A minibinder for the strand and helices of a stress-response barrel protein

The surface covered by the binder consists of a largely hydrophobic β-strand near the target's N-terminus and a neighbouring helical patch that mixes small nonpolar side chains with polar ones. The target is a stress-response A/B barrel domain-containing protein from Pentapetalae. All structures and binding effects here are computed, and no binder has been made or tested.

Target sequence: MNNVRVIYVYITVFGARGCVMCGTAMGELKHLVIVKFKEGAVVEDLIKGMEKLVTEIDLVKSFEWGQDIEGPEMLTQGFSHAFSMTFDKKEDFVAFQSHPNHVEYSATFSAAIEKIVVLCYPSVLIKPQA

Starting binder, 90 residues: EPPNPNNLKPPSKKDRRIIKKVIKMLKKELKNFSKKDKKIVRRAIRIMERALKGGKVDISVIKGKGYIYYGIMIEDPDGNAYLIQIYVFN

Predicted starting complex, target first:
């Protein structure tokens, strides 16, 4: 039985430079991670670790997460948790992703997930909150 | 130090060695990825190959316990920007 090296590859695609439709509508950079954890993962500890990480690295404007409320499999595709981070600009996101504490945490996090969807996008705000 | 989109420059001789090493490793290991993951890995390889042909990069390499991390910030010749992150475990 051959031992296979474990390798994770992530690609983040940034939007086109100078794509400005409206100066007042230019949104923050959103980073959305939707996951299914491996069976046996200690999800509570992983979430606490992510909360700690965001506190230690003062580059994240806001962070929120949630667990799916039992949506049908056809709609959820087996994903159970969503994590959303907001950055003022892409430079902050890149610095966060490559921060040594984030890299160490992500090595642990990546080993605990069965599947993942990662989106990184400049937000478009249509209906501001009162 | 983390890669920085404001620090992108044509690849240095050292940058080229790192990128070529990573490409070679990914190509060697390609058969060991799932069909879905092979598409992601091939895309990463193509982006890095284009960076060698006229792109700009900024690279961070972090050695942790039991792994090596490569953070490769790329602007390709067409001006498209990517962050490629690769974790390699022992």
């Amino acid at each position: 039985m051959n031992n296979v090296r474990v390798i994770y590859v992530y690609i983040t695609v940034f939007g086109a430079r100078g794509c400005v439709m409206c100066g007042t509508a230019m949104g923050e950079l959103k980073h959305l991670v939707i996951v299914k954890f491996k069976e046996g993962a200690v999800v509570e500890d992983l979430i606490k670790g992510m909360e700690k990480l965001v506190t230690e690295i003062d580059l994240v404007k806001s962070f929120e997460w949630g667990q799916d409320i039992e949506g049908p499999e056809m709609l959820t595709q087996g994903f159970s948790h969503a994590f959303s981070m907001t950055f003022d600009k892409k430079e902050d996101f890149v610095a966060f992703q490559s921060h040594p504490n984030h890299v160490e945490y992500s090595a642990t996090f990546s080993a605990a997930i069965e599947k993942i969807v990662v989106l990184c996008y400049p937000s478009v705000l249509i209906k501001p909150q009162a | 130090e983390p890669p920085n989109p404001n620090n992108l420059k044509p690849p240095s001789k050292k940058d080229r060695r790192i990128i070529k090493k990573v490409i070679k490793m990914l190509k060697k290991e390609l058969k060991n990825f799932s069909k879905k993951d092979k598409k992601i890995v091939r895309r990463a390889i193509r982006i890095m190959e284009r960076a060698l042909k006229g792109g700009k990069v900024d690279i961070s390499v972090i050695k942790g316990k039991g792994y090596i991390y490569y953070g490769i910030m790329i602007e390709d010749p067409d001006g498209n920007a990517y962050l490629i992150q690769i974790y390699v475990f022992n």

The binder's third strand pairs with the target strand from Val6 to Phe14. Its helices cover target Ile7, Val9 and Ile11, while its sheet and N-terminal loop meet the helical patch. Each candidate is made from the best design so far, the incumbent, and compared with it. Changed residues always belong to the binder, and the residues they contact belong to the target.

The first candidate has lysine in place of both Asn32, in the first helix, and Glu75, in the second strand. Neither original residue touches the target steadily. The candidate ranks lower, and no reliable pose emerges, so contacts cannot explain the loss.

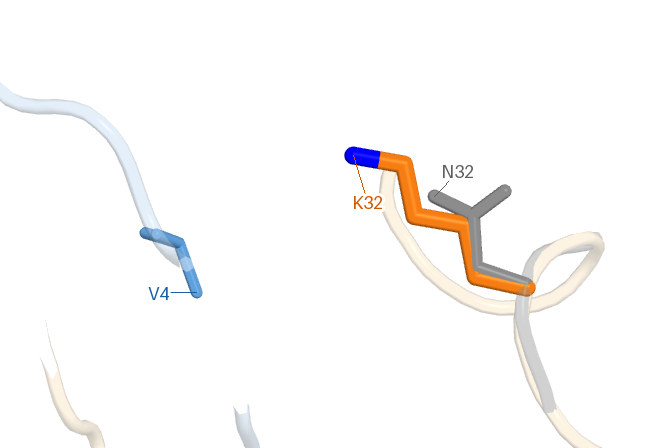
Lysine in place of Asn32 with target Val4, showing the old side chain in gray, the new one in orange and the target in blue. In every panel, a dashed line is a polar contact in that particular model; some don't hold up in repeat predictions, and the text doesn't count them.

Phenylalanine in place of Tyr82 removes a hydroxyl from a third-strand residue resting on target Val13. The change is predicted to be harmless, but brings no gain and is not kept. The ring still meets Val13, suggesting that this contact needs no hydroxyl.

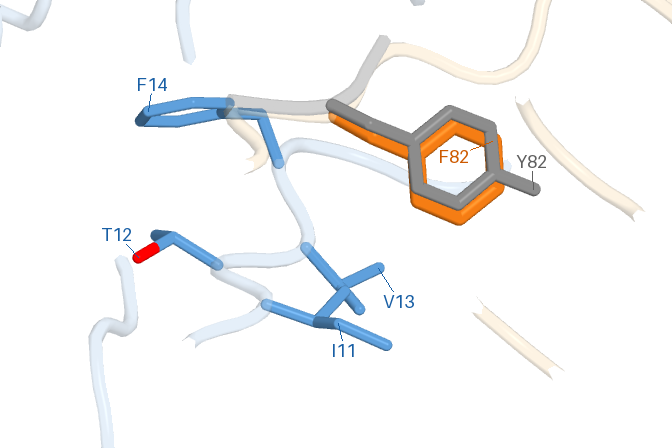
Phenylalanine in place of Tyr82, with target Ile11 through Phe14.

Next come histidine in place of Tyr67, which lies against target Val103 and Ala107 from the second strand, and glutamine in place of Ala81, the third-strand partner of Phe14. This candidate is superior by the score and becomes the incumbent. His67 retains only Ala107. Gln81 keeps Phe14 and adds hydrogen bonds to Lys90 and the Gly15 backbone, while binder Gly79 pairs with Arg17. Longer strand pairing may help, although this comparison cannot separate the changes.

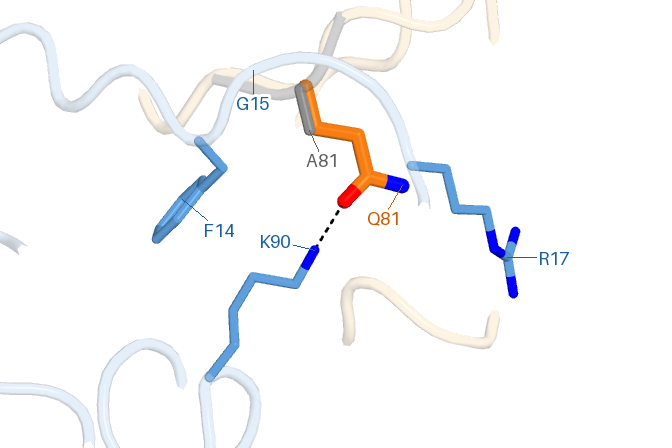
Glutamine in place of Ala81, with target Phe14, Gly15, Arg17 and Lys90.

Binder Tyr87, in the third strand, pairs with target Tyr8 and sits among Tyr10, Val103, Ser106 and Ala107. Phenylalanine in its place is predicted to weaken binding. The new ring loses Ala107 and holds the rest, so the hydroxyl may supply useful reach.

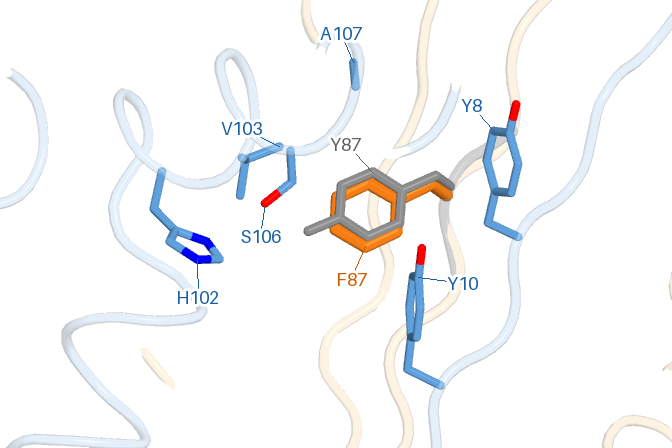
Phenylalanine in place of Tyr87, with target Tyr8, Tyr10, Val103, Ser106 and Ala107.

Tyrosine in place of His67, which touches Ala107, restores the starting residue. The ranking is essentially unchanged, and histidine stays. Tyrosine regains Val103 and hydrogen-bonds to Glu104 without evident benefit, which points to Gln81 as the source of the earlier gain.

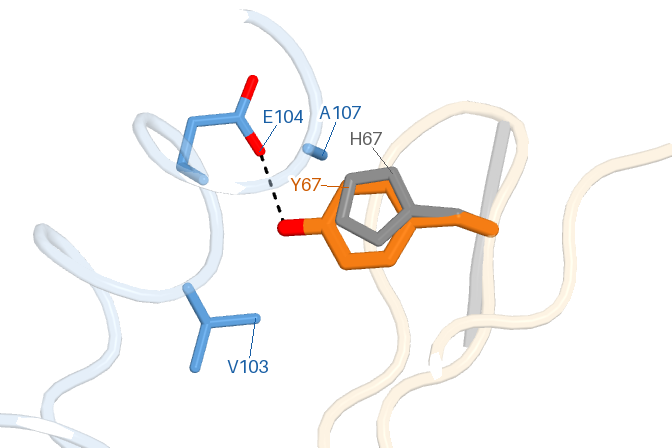
Tyrosine in place of His67, with target Val103, Glu104 and Ala107.

Aspartate in place of Gln85 shortens and charges a third-strand residue that pairs with target Tyr10 and hydrogen-bonds to Gln97. The candidate ranks level with the incumbent and is set aside. Aspartate preserves both bonds and leans on Tyr10, which may be why it is tolerated.

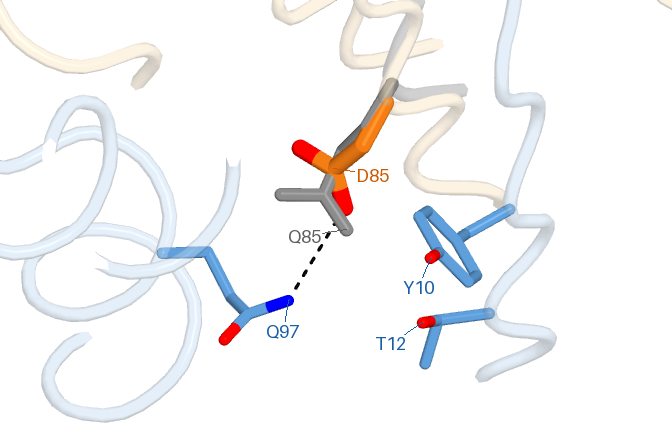
Aspartate in place of Gln85, with target Tyr10, Thr12 and Gln97.

Isoleucine in place of Pro5 is combined with tyrosine in place of Phe89. The loop proline touches target Lys90, Glu91 and Val94, while the phenylalanine ends the third strand against Val6, Tyr8 and Ala107. Together the changes are predicted to be harmful. Ile5 loses Val94, and Tyr89 gives up packing against Val6 while bonding to the Ala107 backbone. Lost nonpolar contact at either site could be responsible.

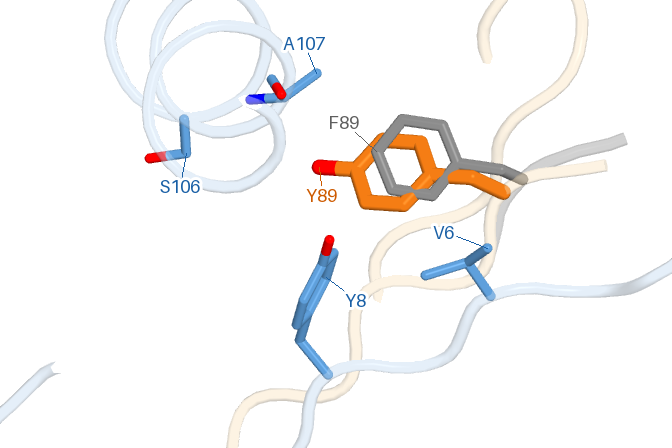
Tyrosine in place of Phe89, with target Val6, Tyr8, Ser106 and Ala107.

Another candidate has tryptophan in place of both Asn6 and Phe89, and tyrosine in place of Gly64. Asn6 hydrogen-bonds to target Glu91 from the loop, Gly64 grazes Glu104 from the first strand, and Phe89 covers Val6, Tyr8 and Ala107. The result is far inferior by the score. The complex cannot be modelled with confidence, so crowding by the larger side chains is only a possibility.

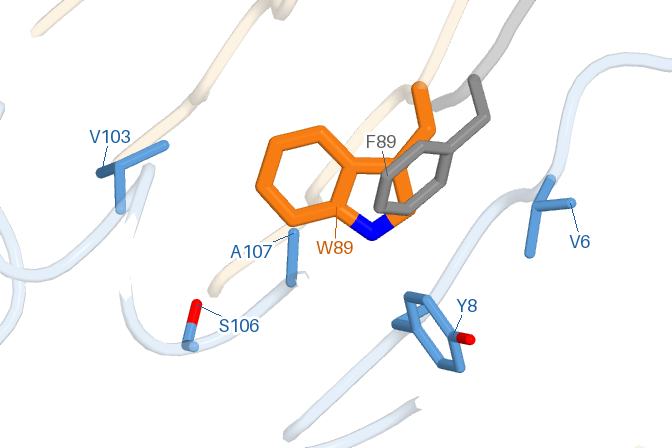
Tryptophan in place of Phe89, with target Val6, Tyr8, Val103, Ser106 and Ala107.

Isoleucine in place of Gln81, whose side chain bonds to target Lys90, accompanies tyrosine in place of Phe89, the neighbour of Val6, Tyr8 and Ala107. This pair ranks lower. Ile81 maintains strand pairing and reaches Arg17 but cannot bond to Lys90. Tyr89 trades packing on Val6 for Ser106, and binder Pro5 leaves the helical patch. Any of these losses may contribute.

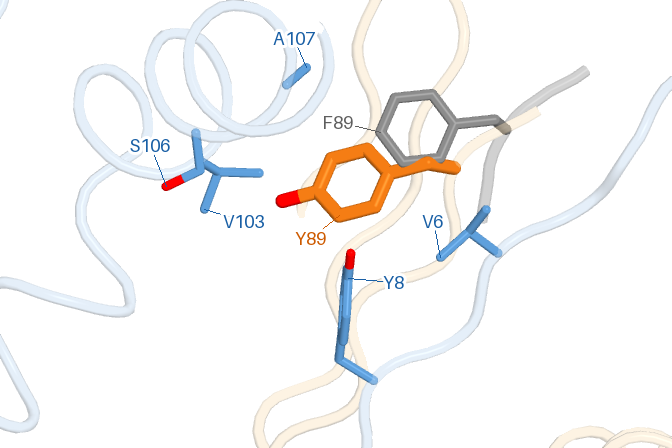
Tyrosine in place of Phe89, with target Val6, Tyr8, Val103, Ser106 and Ala107.

Tyrosine in place of Phe89 is then joined by tryptophan in place of His67 and arginine in place of Lys9. Both old rings touch target Ala107, whereas the loop lysine has no lasting partner. The combination is predicted to be neutral and is not adopted. Trp67 spreads over Pro100, Val103 and Glu104, bonding to the last, and Arg9 remains free. Tyr89 again sheds its Val6 packing but bonds to the backbone of Val103 and Ala107, so gains and losses may cancel.

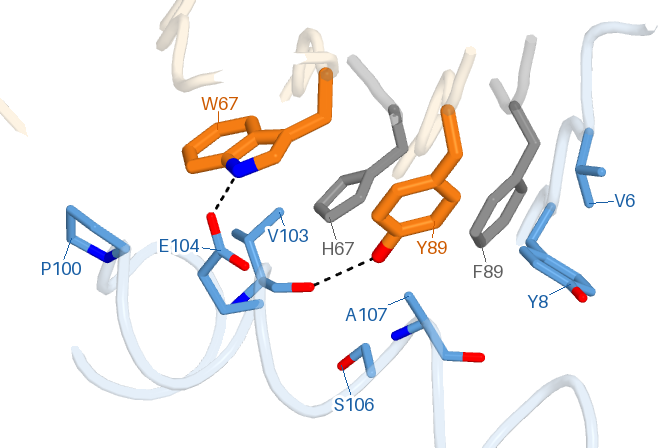
Tyrosine in place of Phe89 and tryptophan in place of His67, with target Val6, Tyr8, Pro100, Val103, Glu104 and Ala107.

Asparagine in place of Gln85 shortens the amide side chain that bonds to target Gln97. Binding is predicted to weaken. Backbone pairing with Tyr10 survives, but the Gln97 contact disappears, as do the bond from binder Tyr69 to Ser98 and the contact of binder Tyr87 with Ala107. Since the equally short aspartate is tolerated, these losses seem a likelier cause than length alone.

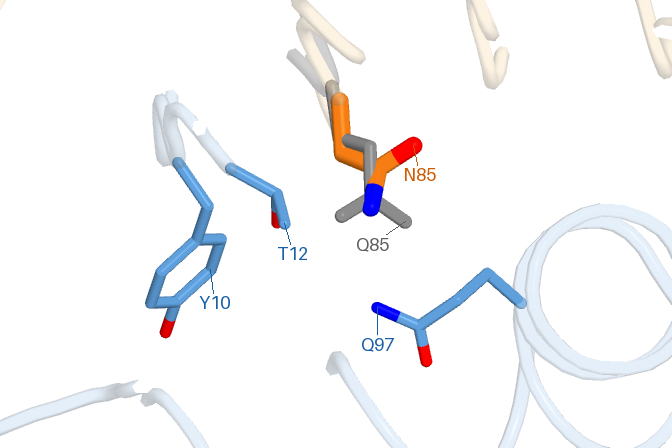
Asparagine in place of Gln85, with target Tyr10, Thr12 and Gln97.

Leucine in place of Pro3 alters the N-terminal loop where it meets target Val94. The change is predicted to strengthen binding and is carried forward. Leu3 touches Val94 and Ser98, and its backbone hydrogen-bonds to Ser98, although binder Tyr69 and Gln85 lose their bonds to Ser98 and Gln97. Removing the proline ring frees a backbone amide and may let the loop settle against the helix.

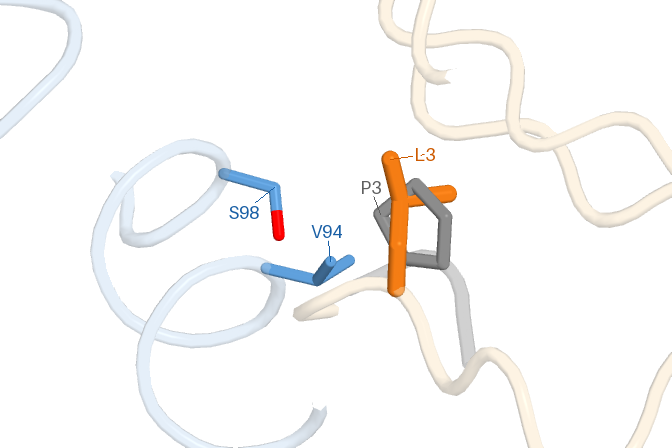
Leucine in place of Pro3, with target Val94 and Ser98.

Histidine in place of Leu3 offers a polar ring to the same Val94 and Ser98. This candidate ranks far lower. Histidine keeps leucine's contacts, so they do not explain the drop. Elsewhere, binder Asn6 loses Glu91 and binder Ile62 loses Pro100, hinting that the ring disturbs the surrounding fit.

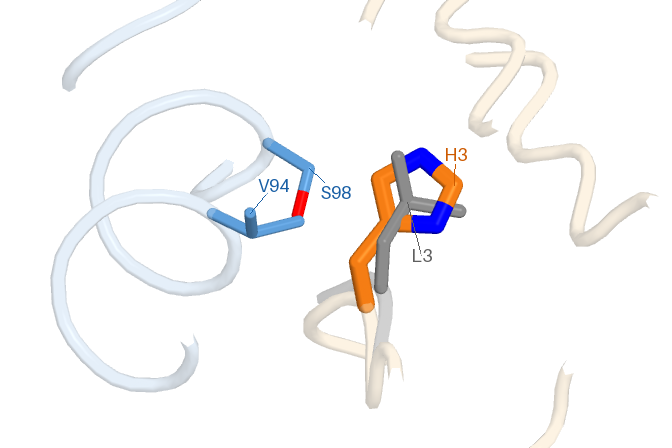
Histidine in place of Leu3, with target Val94 and Ser98.

In the sheet, isoleucine in place of Ser60 comes with glutamine in place of Tyr69. The serine only brushes target Ser98, while the tyrosine lies on Ser98 and Val103. The pair is predicted to be very harmful and yields no dependable pose. Losing the ring over Val103 is a plausible cause, but the isoleucine cannot be excluded.

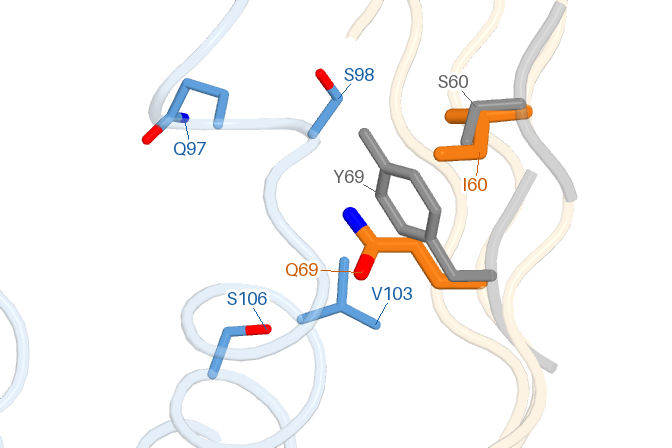
Glutamine in place of Tyr69 and isoleucine in place of Ser60, with target Gln97, Ser98, Val103 and Ser106.

Histidine in place of Lys65 changes a loop residue in marginal contact with target Glu104. The ranking hardly moves, and lysine is retained. His65 bonds to Glu104 through its backbone, an interaction that may be worth little at the interface rim, where water competes.

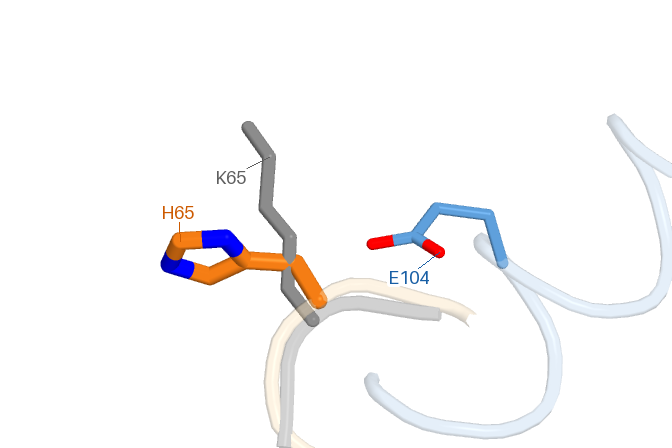
Histidine in place of Lys65, with target Glu104.

Threonine in place of Asn6, which bonds to target Glu91, is paired with glutamine in place of Glu29, which rests on Ile7 from the first helix. These changes are predicted to be harmless, and the incumbent stands. Thr6 touches Glu91 without the bond and Gln29 still covers Ile7, suggesting that neither that bond nor the glutamate's charge is essential.

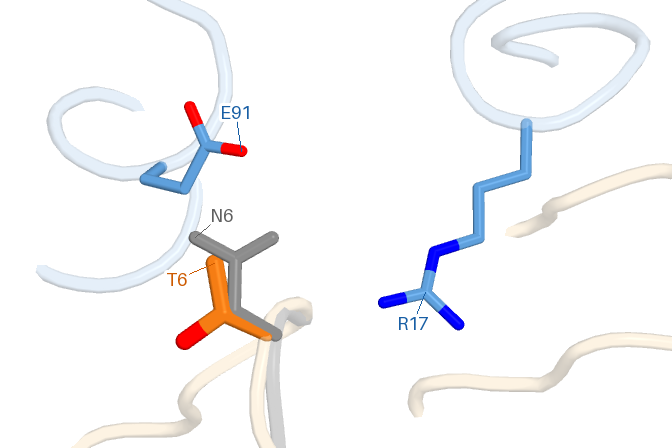
Threonine in place of Asn6, with target Arg17 and Glu91.

A further candidate has valine in place of both Arg43 and Ile47, and phenylalanine in place of Tyr69. In the second helix, Arg43 lies against target Ile11 and Ile47 scarcely reaches it, while Tyr69 touches Ser98 and Val103. The candidate ranks higher, and all three changes enter the incumbent. Val43 keeps Ile11, Val47 has no steady partner and Phe69 keeps Val103. Binder Gln85 regains its bond to Gln97 as binder Leu3 loses Val94. Nonpolar side chains plausibly suit Ile11 and Val103, but no single change can be credited.

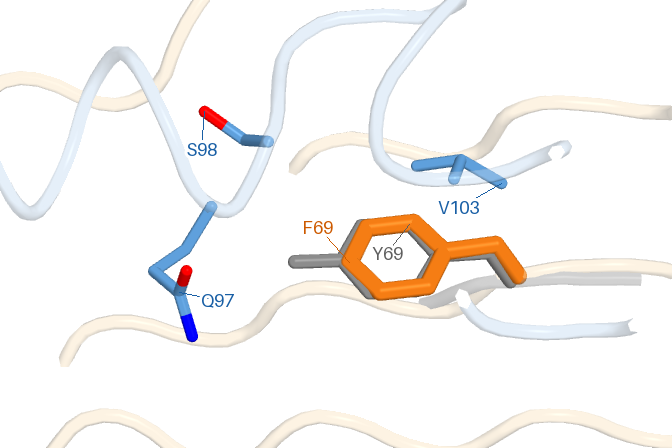
Phenylalanine in place of Tyr69, with target Gln97, Ser98 and Val103.

Isoleucine in place of both Asp78 and Leu83 is combined with tyrosine in place of Phe89. Asp78 skims target Ala16 from a loop, Leu83 pairs with Thr12 and touches Gln97, and Phe89 meets Val6, Tyr8 and Ala107. By the score, the result is inferior. Ile78 grazes Arg17 and Ile83 adds packing against Thr12 and Phe14, but Tyr89 loses its packing against Val6 and binder Asn6 releases Glu91. The losses may outweigh the gains.

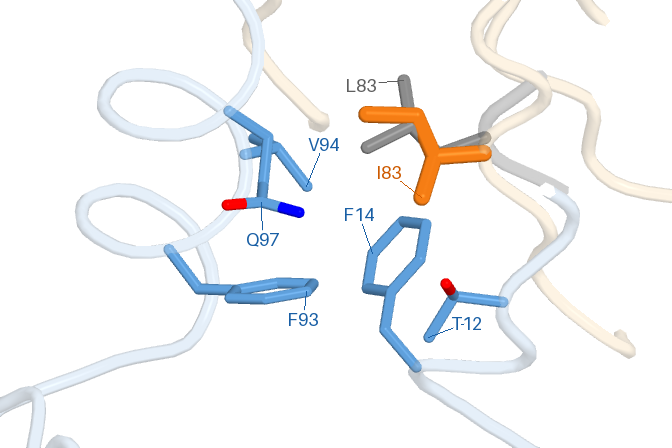
Isoleucine in place of Leu83, with target Thr12, Phe14, Phe93, Val94 and Gln97.

Phenylalanine in place of Leu3 enlarges the residue that touches and bonds to target Ser98. It is predicted to weaken binding greatly. Phe3 loses Ser98 and makes only glancing contact with Ala95, while binder Pro5, Asn6 and Ile62 each lose some packing. As with histidine, a rigid ring seems to fit this site poorly.

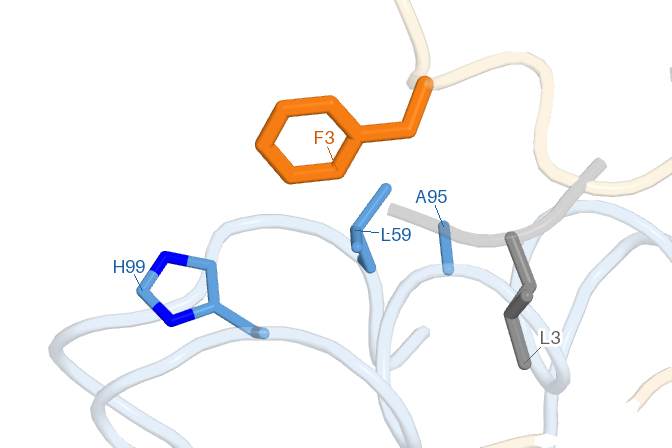
Phenylalanine in place of Leu3, with the old binder overlaid on the new pose and target Leu59, Ala95 and His99 drawn.

The best design carries Leu3, Val43, Val47, His67, Phe69 and Gln81. It ranks far higher than the starting binder, and its interface is predicted with confidence.

Final sequence: EPLNPNNLKPPSKKDRRIIKKVIKMLKKELKNFSKKDKKIVRVAIRVMERALKGGKVDISVIKGKGHIFYGIMIEDPDGNQYLIQIYVFN

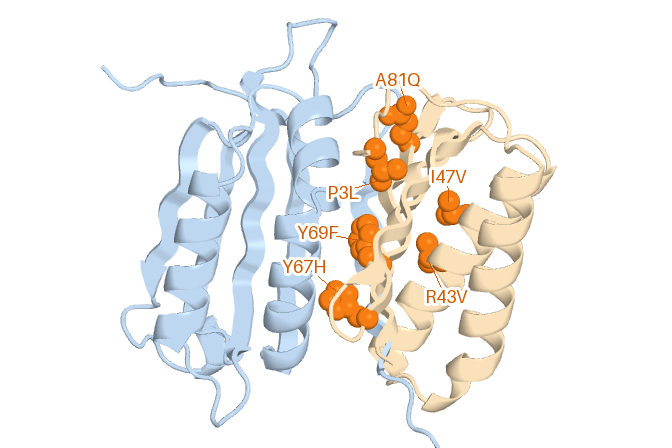
The final complex, with the target in pale blue, the binder in pale orange and the side chains that differ from the start as orange spheres.

The predictions favor a binder that pairs with the target's N-terminal strand through positions 81, 83, 85, 87 and 89, and covers target Ile7, Val9 and Ile11 with mostly nonpolar helix faces. Along the binder strand, they favor glutamine at 81 to reach target Lys90, glutamine or aspartate at 85 facing Gln97, and tyrosine at 87. Phenylalanine is the safest choice at 89: no candidate replacing it ranks higher, though each carries other changes too. Against the helical patch, the preferred binder has leucine at 3 beside target Ser98, retains proline at 5 and keeps an aromatic ring at 69 over Val103, while positions 65 and 67 are more permissive. The clearest things to avoid are histidine or phenylalanine at 3, asparagine at 85 and removal of the hydroxyl at 87.